Side-chain changes in a minibinder against a Bacillota zinc finger protein

The site on this Bacillota zinc finger protein poses a mixed chemical problem. A binder must cover a cysteine-rich loop with exposed backbone and threonine-rich strands, where nonpolar patches lie close to charged side chains. The starting design, a 70-residue minibinder, sets a helix against the loop and a sheet against the strands. All structures and binding outcomes here are computed, not measured.

Target sequence: MKELVCIVCPNGCLLKIDEKTLKVEGNKCKKGEEFAISELTAPKRTLTTTVKTAFKDVPVLPVRVSGEIPKDKIFDVMKEINKTVVDKTVKRGETVIKNVLDLGVDVIATSSKLFDGAK

Starting binder sequence: QYNINLRIIEDDDYAHFFIFISDKKGNYIWFHVEFDKKKRTWMMEVIDHSESRELYRLSHKVIRELVKKY

Backbone model:
């Protein structure tokens, strides 16, 4: 059986999942069961990071993906973000990279600091 | 007993915490937090981690301590 720590809520249940039957032990709620199955079969994550900007007074800007991505794509997405330099002002929620790596999600700004203080 | 690497980027409305915690046993957790200063709510996103309940629970304690400063 594979052993996991549930990251759905702060309790952090110690989970065990049978790789053949997908039976889950140790969960206290249905979401913990779903997490263990997803983690074994198709793990997904959200992602928050920073992007470089062309603005001297705001050299980096917080960004996130607009939805879940496959866990095994996190570093590829970070690599695409690291290739990007934001050279125009954006508000929180505005798109920095459209449909990143054809994953069906955007990279969006999570701060308006570039809009408010940039020159 | 723990190594904590923390970076904070904030504006008027949000604080963004980028945190890496490790212990001497080789366990680690790498996570990001977006804290809404007005609502005093946050979203936690685990980027990568070893399977350590102790570190996972510690990460939540760290978040609670960080938000007290706001």
């Amino acid at each position: 059986m594979k052993e996991l720590v549930c990251i759905v809520c702060p309790n952090g249940c110690l989970l065990k999942i049978d790789e053949k039957t997908l039976k889950v032990e140790g969960n206290k709620c249905k979401k913990g069961e779903e997490f263990a199955i997803s983690e074994l079969t198709a793990p997904k994550r959200t992602l928050t990071t920073t992007v470089k900007t062309a603005f001297k007074d705001v050299p980096v800007l917080p960004v996130r993906v607009s939805g879940e991505i496959p866990k095994d794509k996190i570093f590829d997405v970070m690599k695409e973000i690291n290739k990007t330099v934001v050279d125009k002002t954006v508000k929180r929620g505005e798109t920095v990279i459209k449909n990143v790596l054809d994953l069906g999600v955007d990279v969006i700004a999570t701060s308006s600091k570039l809009f408010d203080g940039a020159k | 007993q723990y190594n904590i690497n923390l970076r904070i980027i904030e504006d008027d409305d949000y604080a963004h915490f980028f945190i890496f915690i490790s212990d001497k046993k080789g366990n680690y957790i790498w996570f990001h937090v977006e804290f809404d200063k007005k609502k005093r709510t946050w979203m936690m996103e685990v980027i990568d981690h070893s399977e350590s309940r102790e570190l996972y629970r510690l990460s939540h304690k760290v978040i609670r301590e960080l938000v007290k400063k706001y």

Each variant is made from the running best, initially the starting design, and compared with it. Target residues are labelled as such, and all others belong to the binder.

The first variant is E10N/H16Y/Y56E. E10 grazes target K113, H16 lies against target P62 and T110, and Y56 covers target V5, I7, C9, P10 and G12 while hydrogen bonding to that segment's backbone. Upon these changes, the complex is predicted to form far less readily, and they are dropped. No reliable pose emerges. Replacing a well-packed ring with a charge at position 56 is a plausible cause, but no change is isolated.

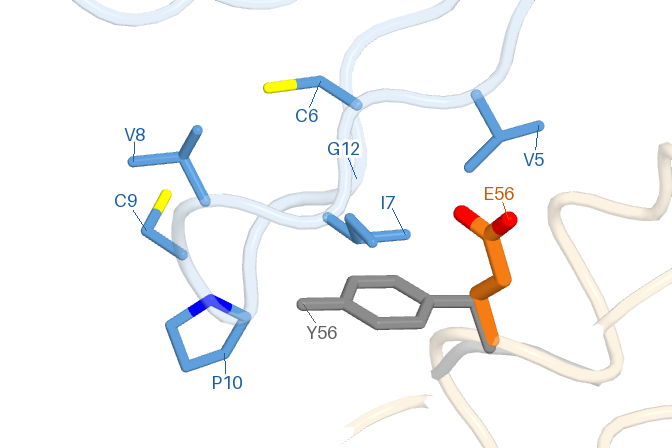
Y56E laid onto the earlier design's pose beside target V5 to G12, with the old side chain gray, the new one orange and target residues blue. The close-ups each come from a single predicted structure, whose polar contacts are dashed; the text goes by what most predictions agree on, which may be fewer bonds.

Y14F removes the hydroxyl from a strand tyrosine that packs against and hydrogen bonds to target R92. The variant brings no predicted gain or loss and is not kept. The ring still lies on the arginine, suggesting that the hydrogen bond is dispensable.

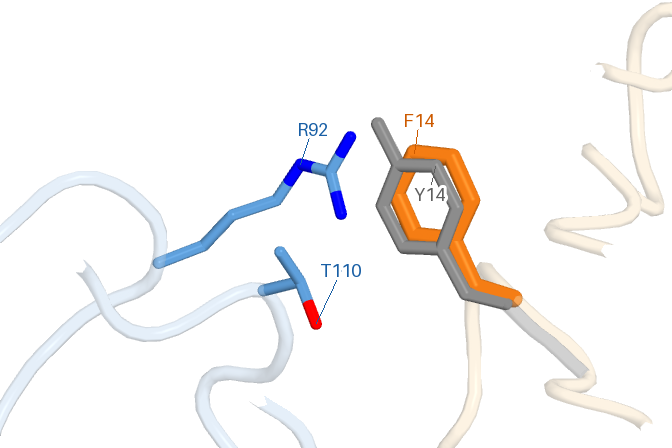
Y14F with target R92 and T110.

E45M replaces a strand glutamate resting on target T46. Predicted binding is essentially unaffected, and E45 stays. Methionine reaches target T48 as well as T46, but the added packing appears to be worth little.

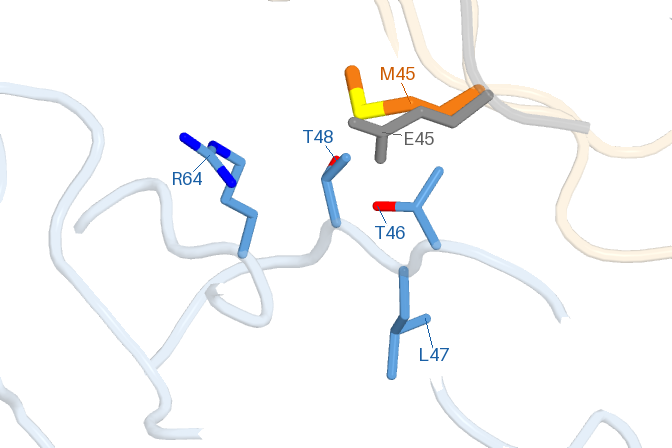
E45M with target T46, L47, T48 and R64.

R57M replaces a helix arginine that hydrogen bonds to the side chain and backbone of target N11. It has no appreciable effect on modelled binding and is set aside. Methionine only brushes target P10 and N11, so the arginine's bonds probably contribute little.

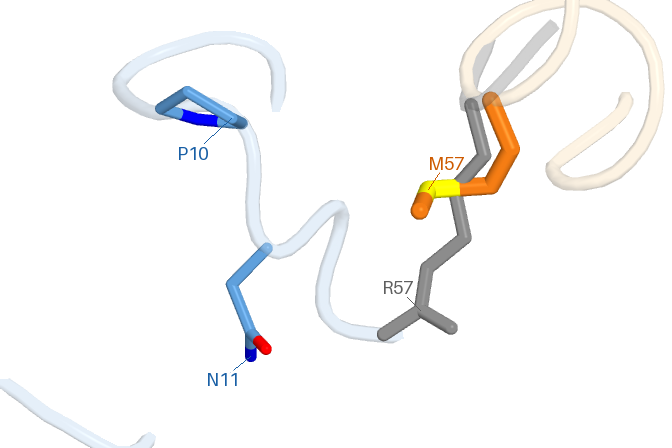
R57M with target P10 and N11.

R57K puts a shorter basic side chain at the same contact with target N11. The predicted verdict is neutral, and R57 remains. Lysine retains the backbone hydrogen bond alone, again pointing to a tolerant position.

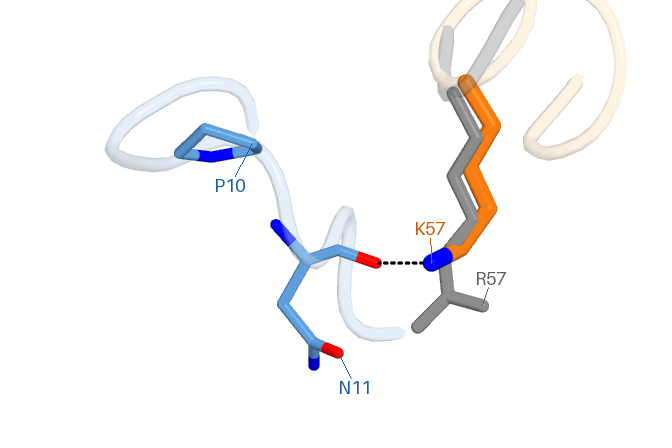
R57K with target P10 and N11.

E51M alters a loop residue that packs against target L4 and hydrogen bonds to the backbone of target V5. The complex is expected to form about as readily, so the running best stands. Methionine packs against both residues, apparently an even trade for the hydrogen bond.

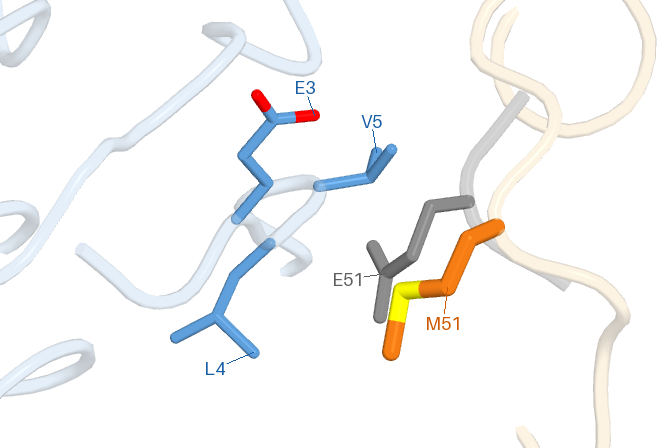
E51M with target E3, L4 and V5.

H49F replaces a strand histidine in marginal contact with target V5, I7 and R45. The variant is predicted to bind better and becomes the running best. Phenylalanine packs against target V5 and I7, and its nonpolar ring probably suits these aliphatic side chains better than a polar imidazole does. Nearby, E45 gains packing and a backbone hydrogen bond with target L47.

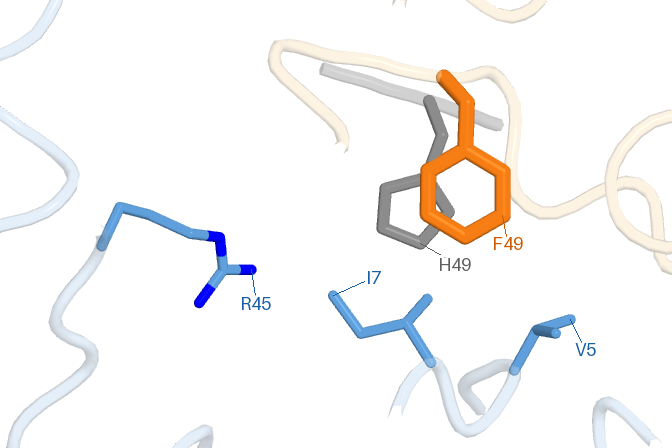
H49F with target V5, I7 and R45.

Y14F is next made on this background, where Y14 packs against target R92 without a hydrogen bond. Computed binding is about the same, and Y14 stays. Phenylalanine preserves the packing, as expected if the hydroxyl is idle.

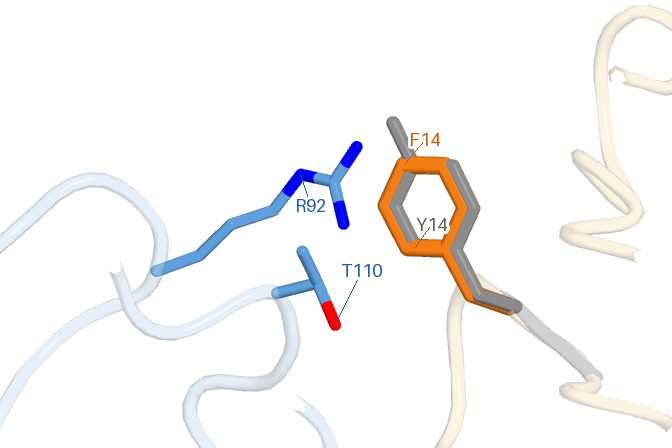
Y14F in the H49F design, with target R92 and T110.

Y14Q removes the ring that lies on target R92. It makes no real difference to predicted binding and is not adopted. Glutamine scarcely reaches target R92 or T110, and D13 takes over from E34 as the arginine's salt-bridge partner. The ring therefore seems optional, at least when an acid still pairs with the arginine.

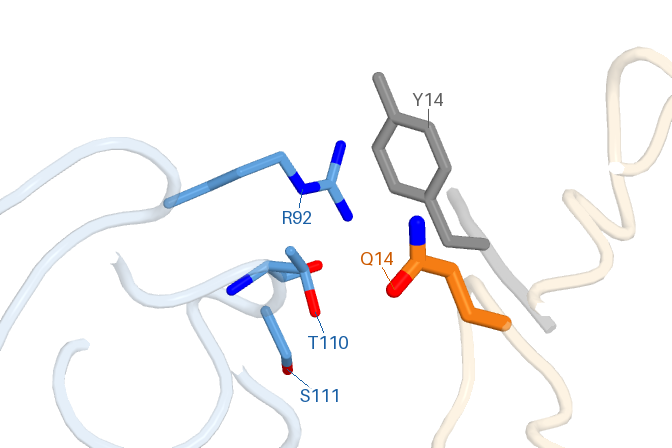
Y14Q with target R92, T110 and S111.

I47M changes a strand isoleucine that now packs against target M78. The change is predicted to stabilize the complex and is carried forward. Methionine settles on target L47, W30 gains contact with the same leucine, and F18 regains target T48, although some hydrogen bonds to the target backbone are lost. A flexible, unbranched side chain may let these nonpolar groups fit together more closely.

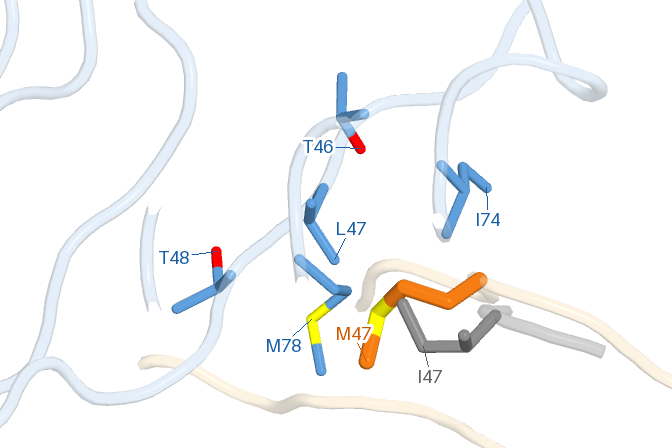
I47M with target T46, L47, T48, I74 and M78.

D11I replaces a loop aspartate that hydrogen bonds to target S111. In the model the complex forms less readily, and the change is rejected. Isoleucine packs against target P62, S111 and K113 but cannot make that bond. H16 also loses target T110, and the backbone of E10 loses its hydrogen bond to target K113, so the new packing seems to disturb its neighbours.

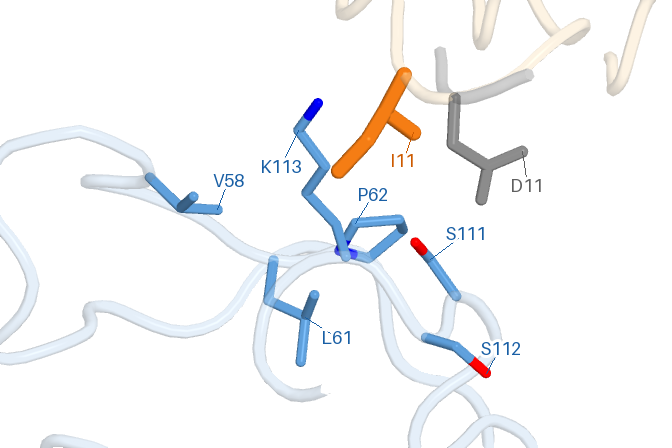
D11I with target P62, S111, S112 and K113.

D11Q offers target S111 a neutral polar partner in place of the aspartate. This variant is predicted to bind worse and is dropped. Glutamine keeps the hydrogen bond and adds bonding to the backbone of target V60, yet the same neighbouring contacts of H16 and E10 suffer. Aspartate's compact size or its charge near target K113 may matter more than the bond itself.

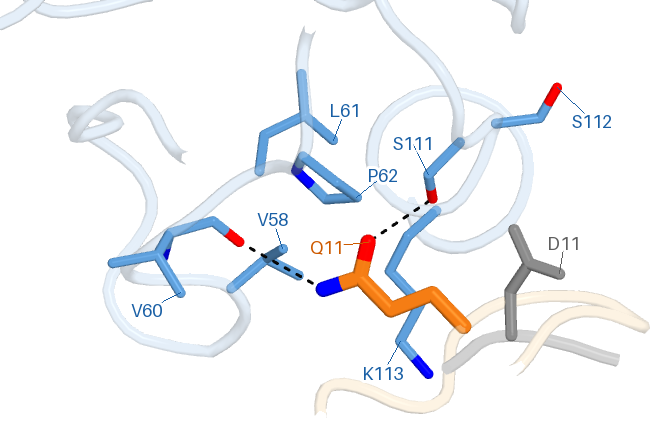
D11Q with target V60, P62, S111 and K113.

E34Q/V46L/R57F alters the strand glutamate paired with target R92, a valine loosely near target I7 and R45, and the arginine bonded to the backbone of target N11. Predicted binding suffers greatly, and none is kept. L46 packs against target I7, but Q34 and F57 make only glancing contacts, and W30 loses target I74 and F75. Given the earlier tolerance at position 57, the lost salt bridge is a suspect, though the changes are not separated.

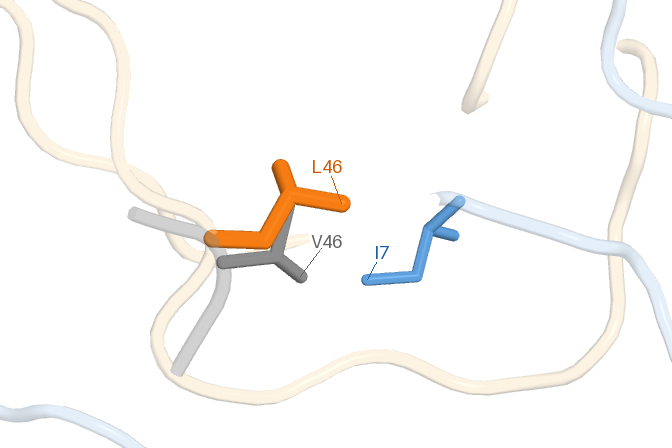
V46L with target I7.

H60F replaces a helix histidine lying on target P10. It leaves modelled binding about level and is not retained. Phenylalanine covers the same proline while Y56 loses target V5, and either ring appears to serve.

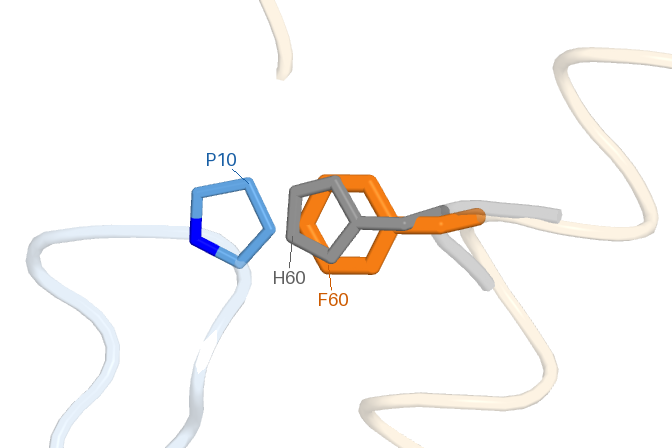
H60F with target P10.

Y14F is made with both F49 and M47 present, where Y14 still rests on target R92. The computed effect is neutral, and the running best is unchanged. The ring contact persists, again suggesting no need for the hydroxyl.

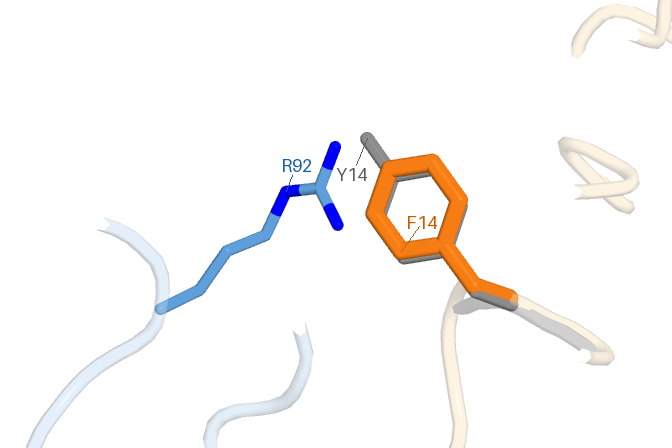
Y14F in the H49F/I47M design, with target R92.

E34Y replaces the glutamate that forms a salt bridge with target R92. Upon this change, the complex is predicted to form far less readily, so E34 stays. Tyrosine hardly contacts target R92 or T110, and E45 loses its hold on target T46 and T48. This single change suggests that the acid is important, probably because it balances the arginine's charge.

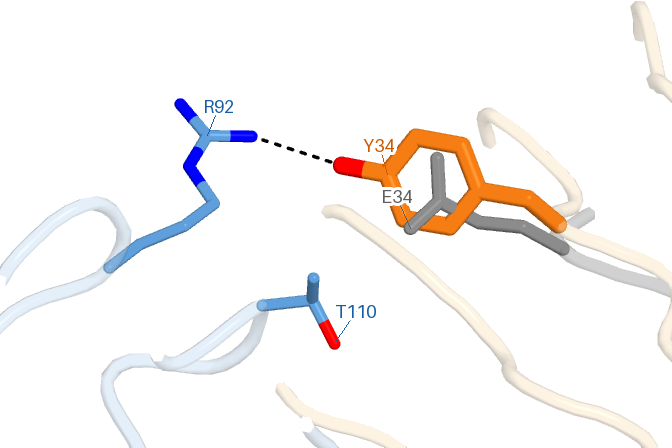
E34Y with target R92 and T110.

H32Y/W42Y/Y56F changes a strand histidine on target T48, a strand tryptophan with no persistent target contact, and the helix tyrosine that packs and hydrogen bonds along the cysteine-rich loop. The variant is expected to bind better and becomes the running best. Y32 still covers target T48, Y42 makes no lasting contact, and F56 keeps the loop packing without the hydrogen bonds. F18 gains target P62 and H16 gains target S111. The hydroxyl at position 56 appears unnecessary, but the gain cannot be assigned to any one change.

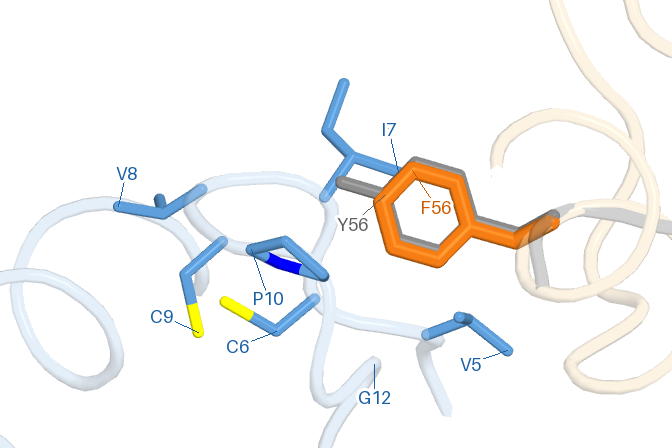
Y56F with target V5 to G12.

E34W/E45D/E51R alters three glutamates. E34 pairs with target R92 and bonds to target T110, E45 now engages target T46, T48 and R64, and E51 lies along target L4 and V5, near the like charge of target E39. Predicted binding suffers severely, and the variant is discarded. W34 only skims target T110, and the shorter D45 bonds to the threonines but loses target R64. R51 pairs with target E39 yet approaches the positive charges of target K2, R45 and K71. The result fits a need for E34, although each change may contribute.

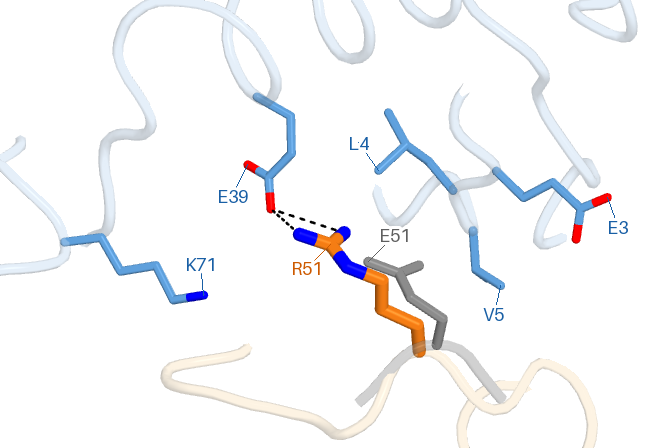
E51R with target E3, L4, V5, E39 and K71.

M47V shortens the methionine that packs against target L47. It weakens predicted binding, and M47 is retained. Valine touches target L47 and I74, but W30 loses target L47 and F18 loses target P62. As with isoleucine, a β-branched side chain seems to support the surrounding packing less well.

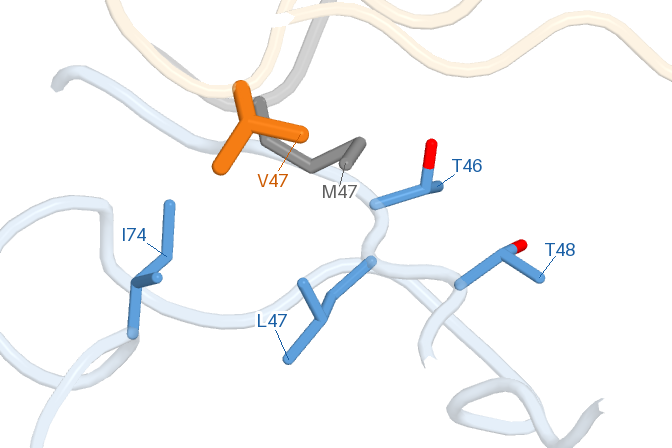
M47V with target T46, L47, T48 and I74.

The best design overall carries H32Y/W42Y/I47M/H49F/Y56F. It has a confidently modelled interface and is predicted to bind far better than the starting design.

Final binder sequence: QYNINLRIIEDDDYAHFFIFISDKKGNYIWFYVEFDKKKRTYMMEVMDFSESRELFRLSHKVIRELVKKY

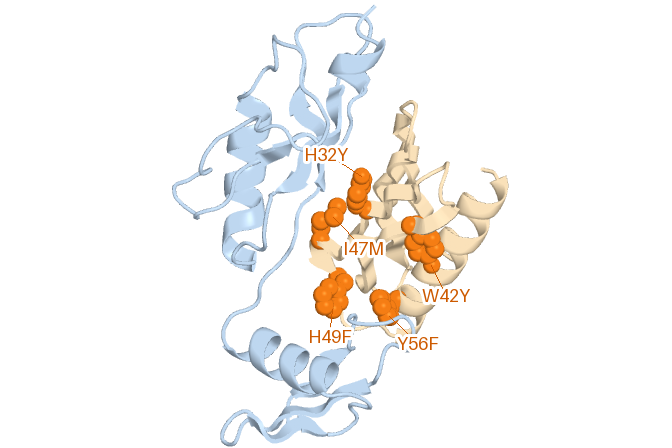
The final complex, with the target pale blue, the binder pale orange and side chains that differ from the start as orange spheres.

For this target, the predictions favor nonpolar packing flanked by well-placed acids. Position 49 does better with phenylalanine against target I7, and position 47 with methionine beside W30 on target L47. The favored design also lays an aromatic ring at position 56 across the cysteine-rich loop, with F18 and Y32 on the threonine-rich strand, although these are not tested singly. The clearest polar preferences are glutamate at position 34, facing target R92, and aspartate at position 11, beside target S111 and K113. Positions 14, 45, 51, 57 and 60 tolerate the single changes tried, without predicted gain.

The predictions argue against removing the acid at position 34, a larger neutral residue at position 11, β-branching at position 47 and, less certainly, a charge at position 56. Extra contacts from one side chain are a poor guide when its neighbours lose theirs.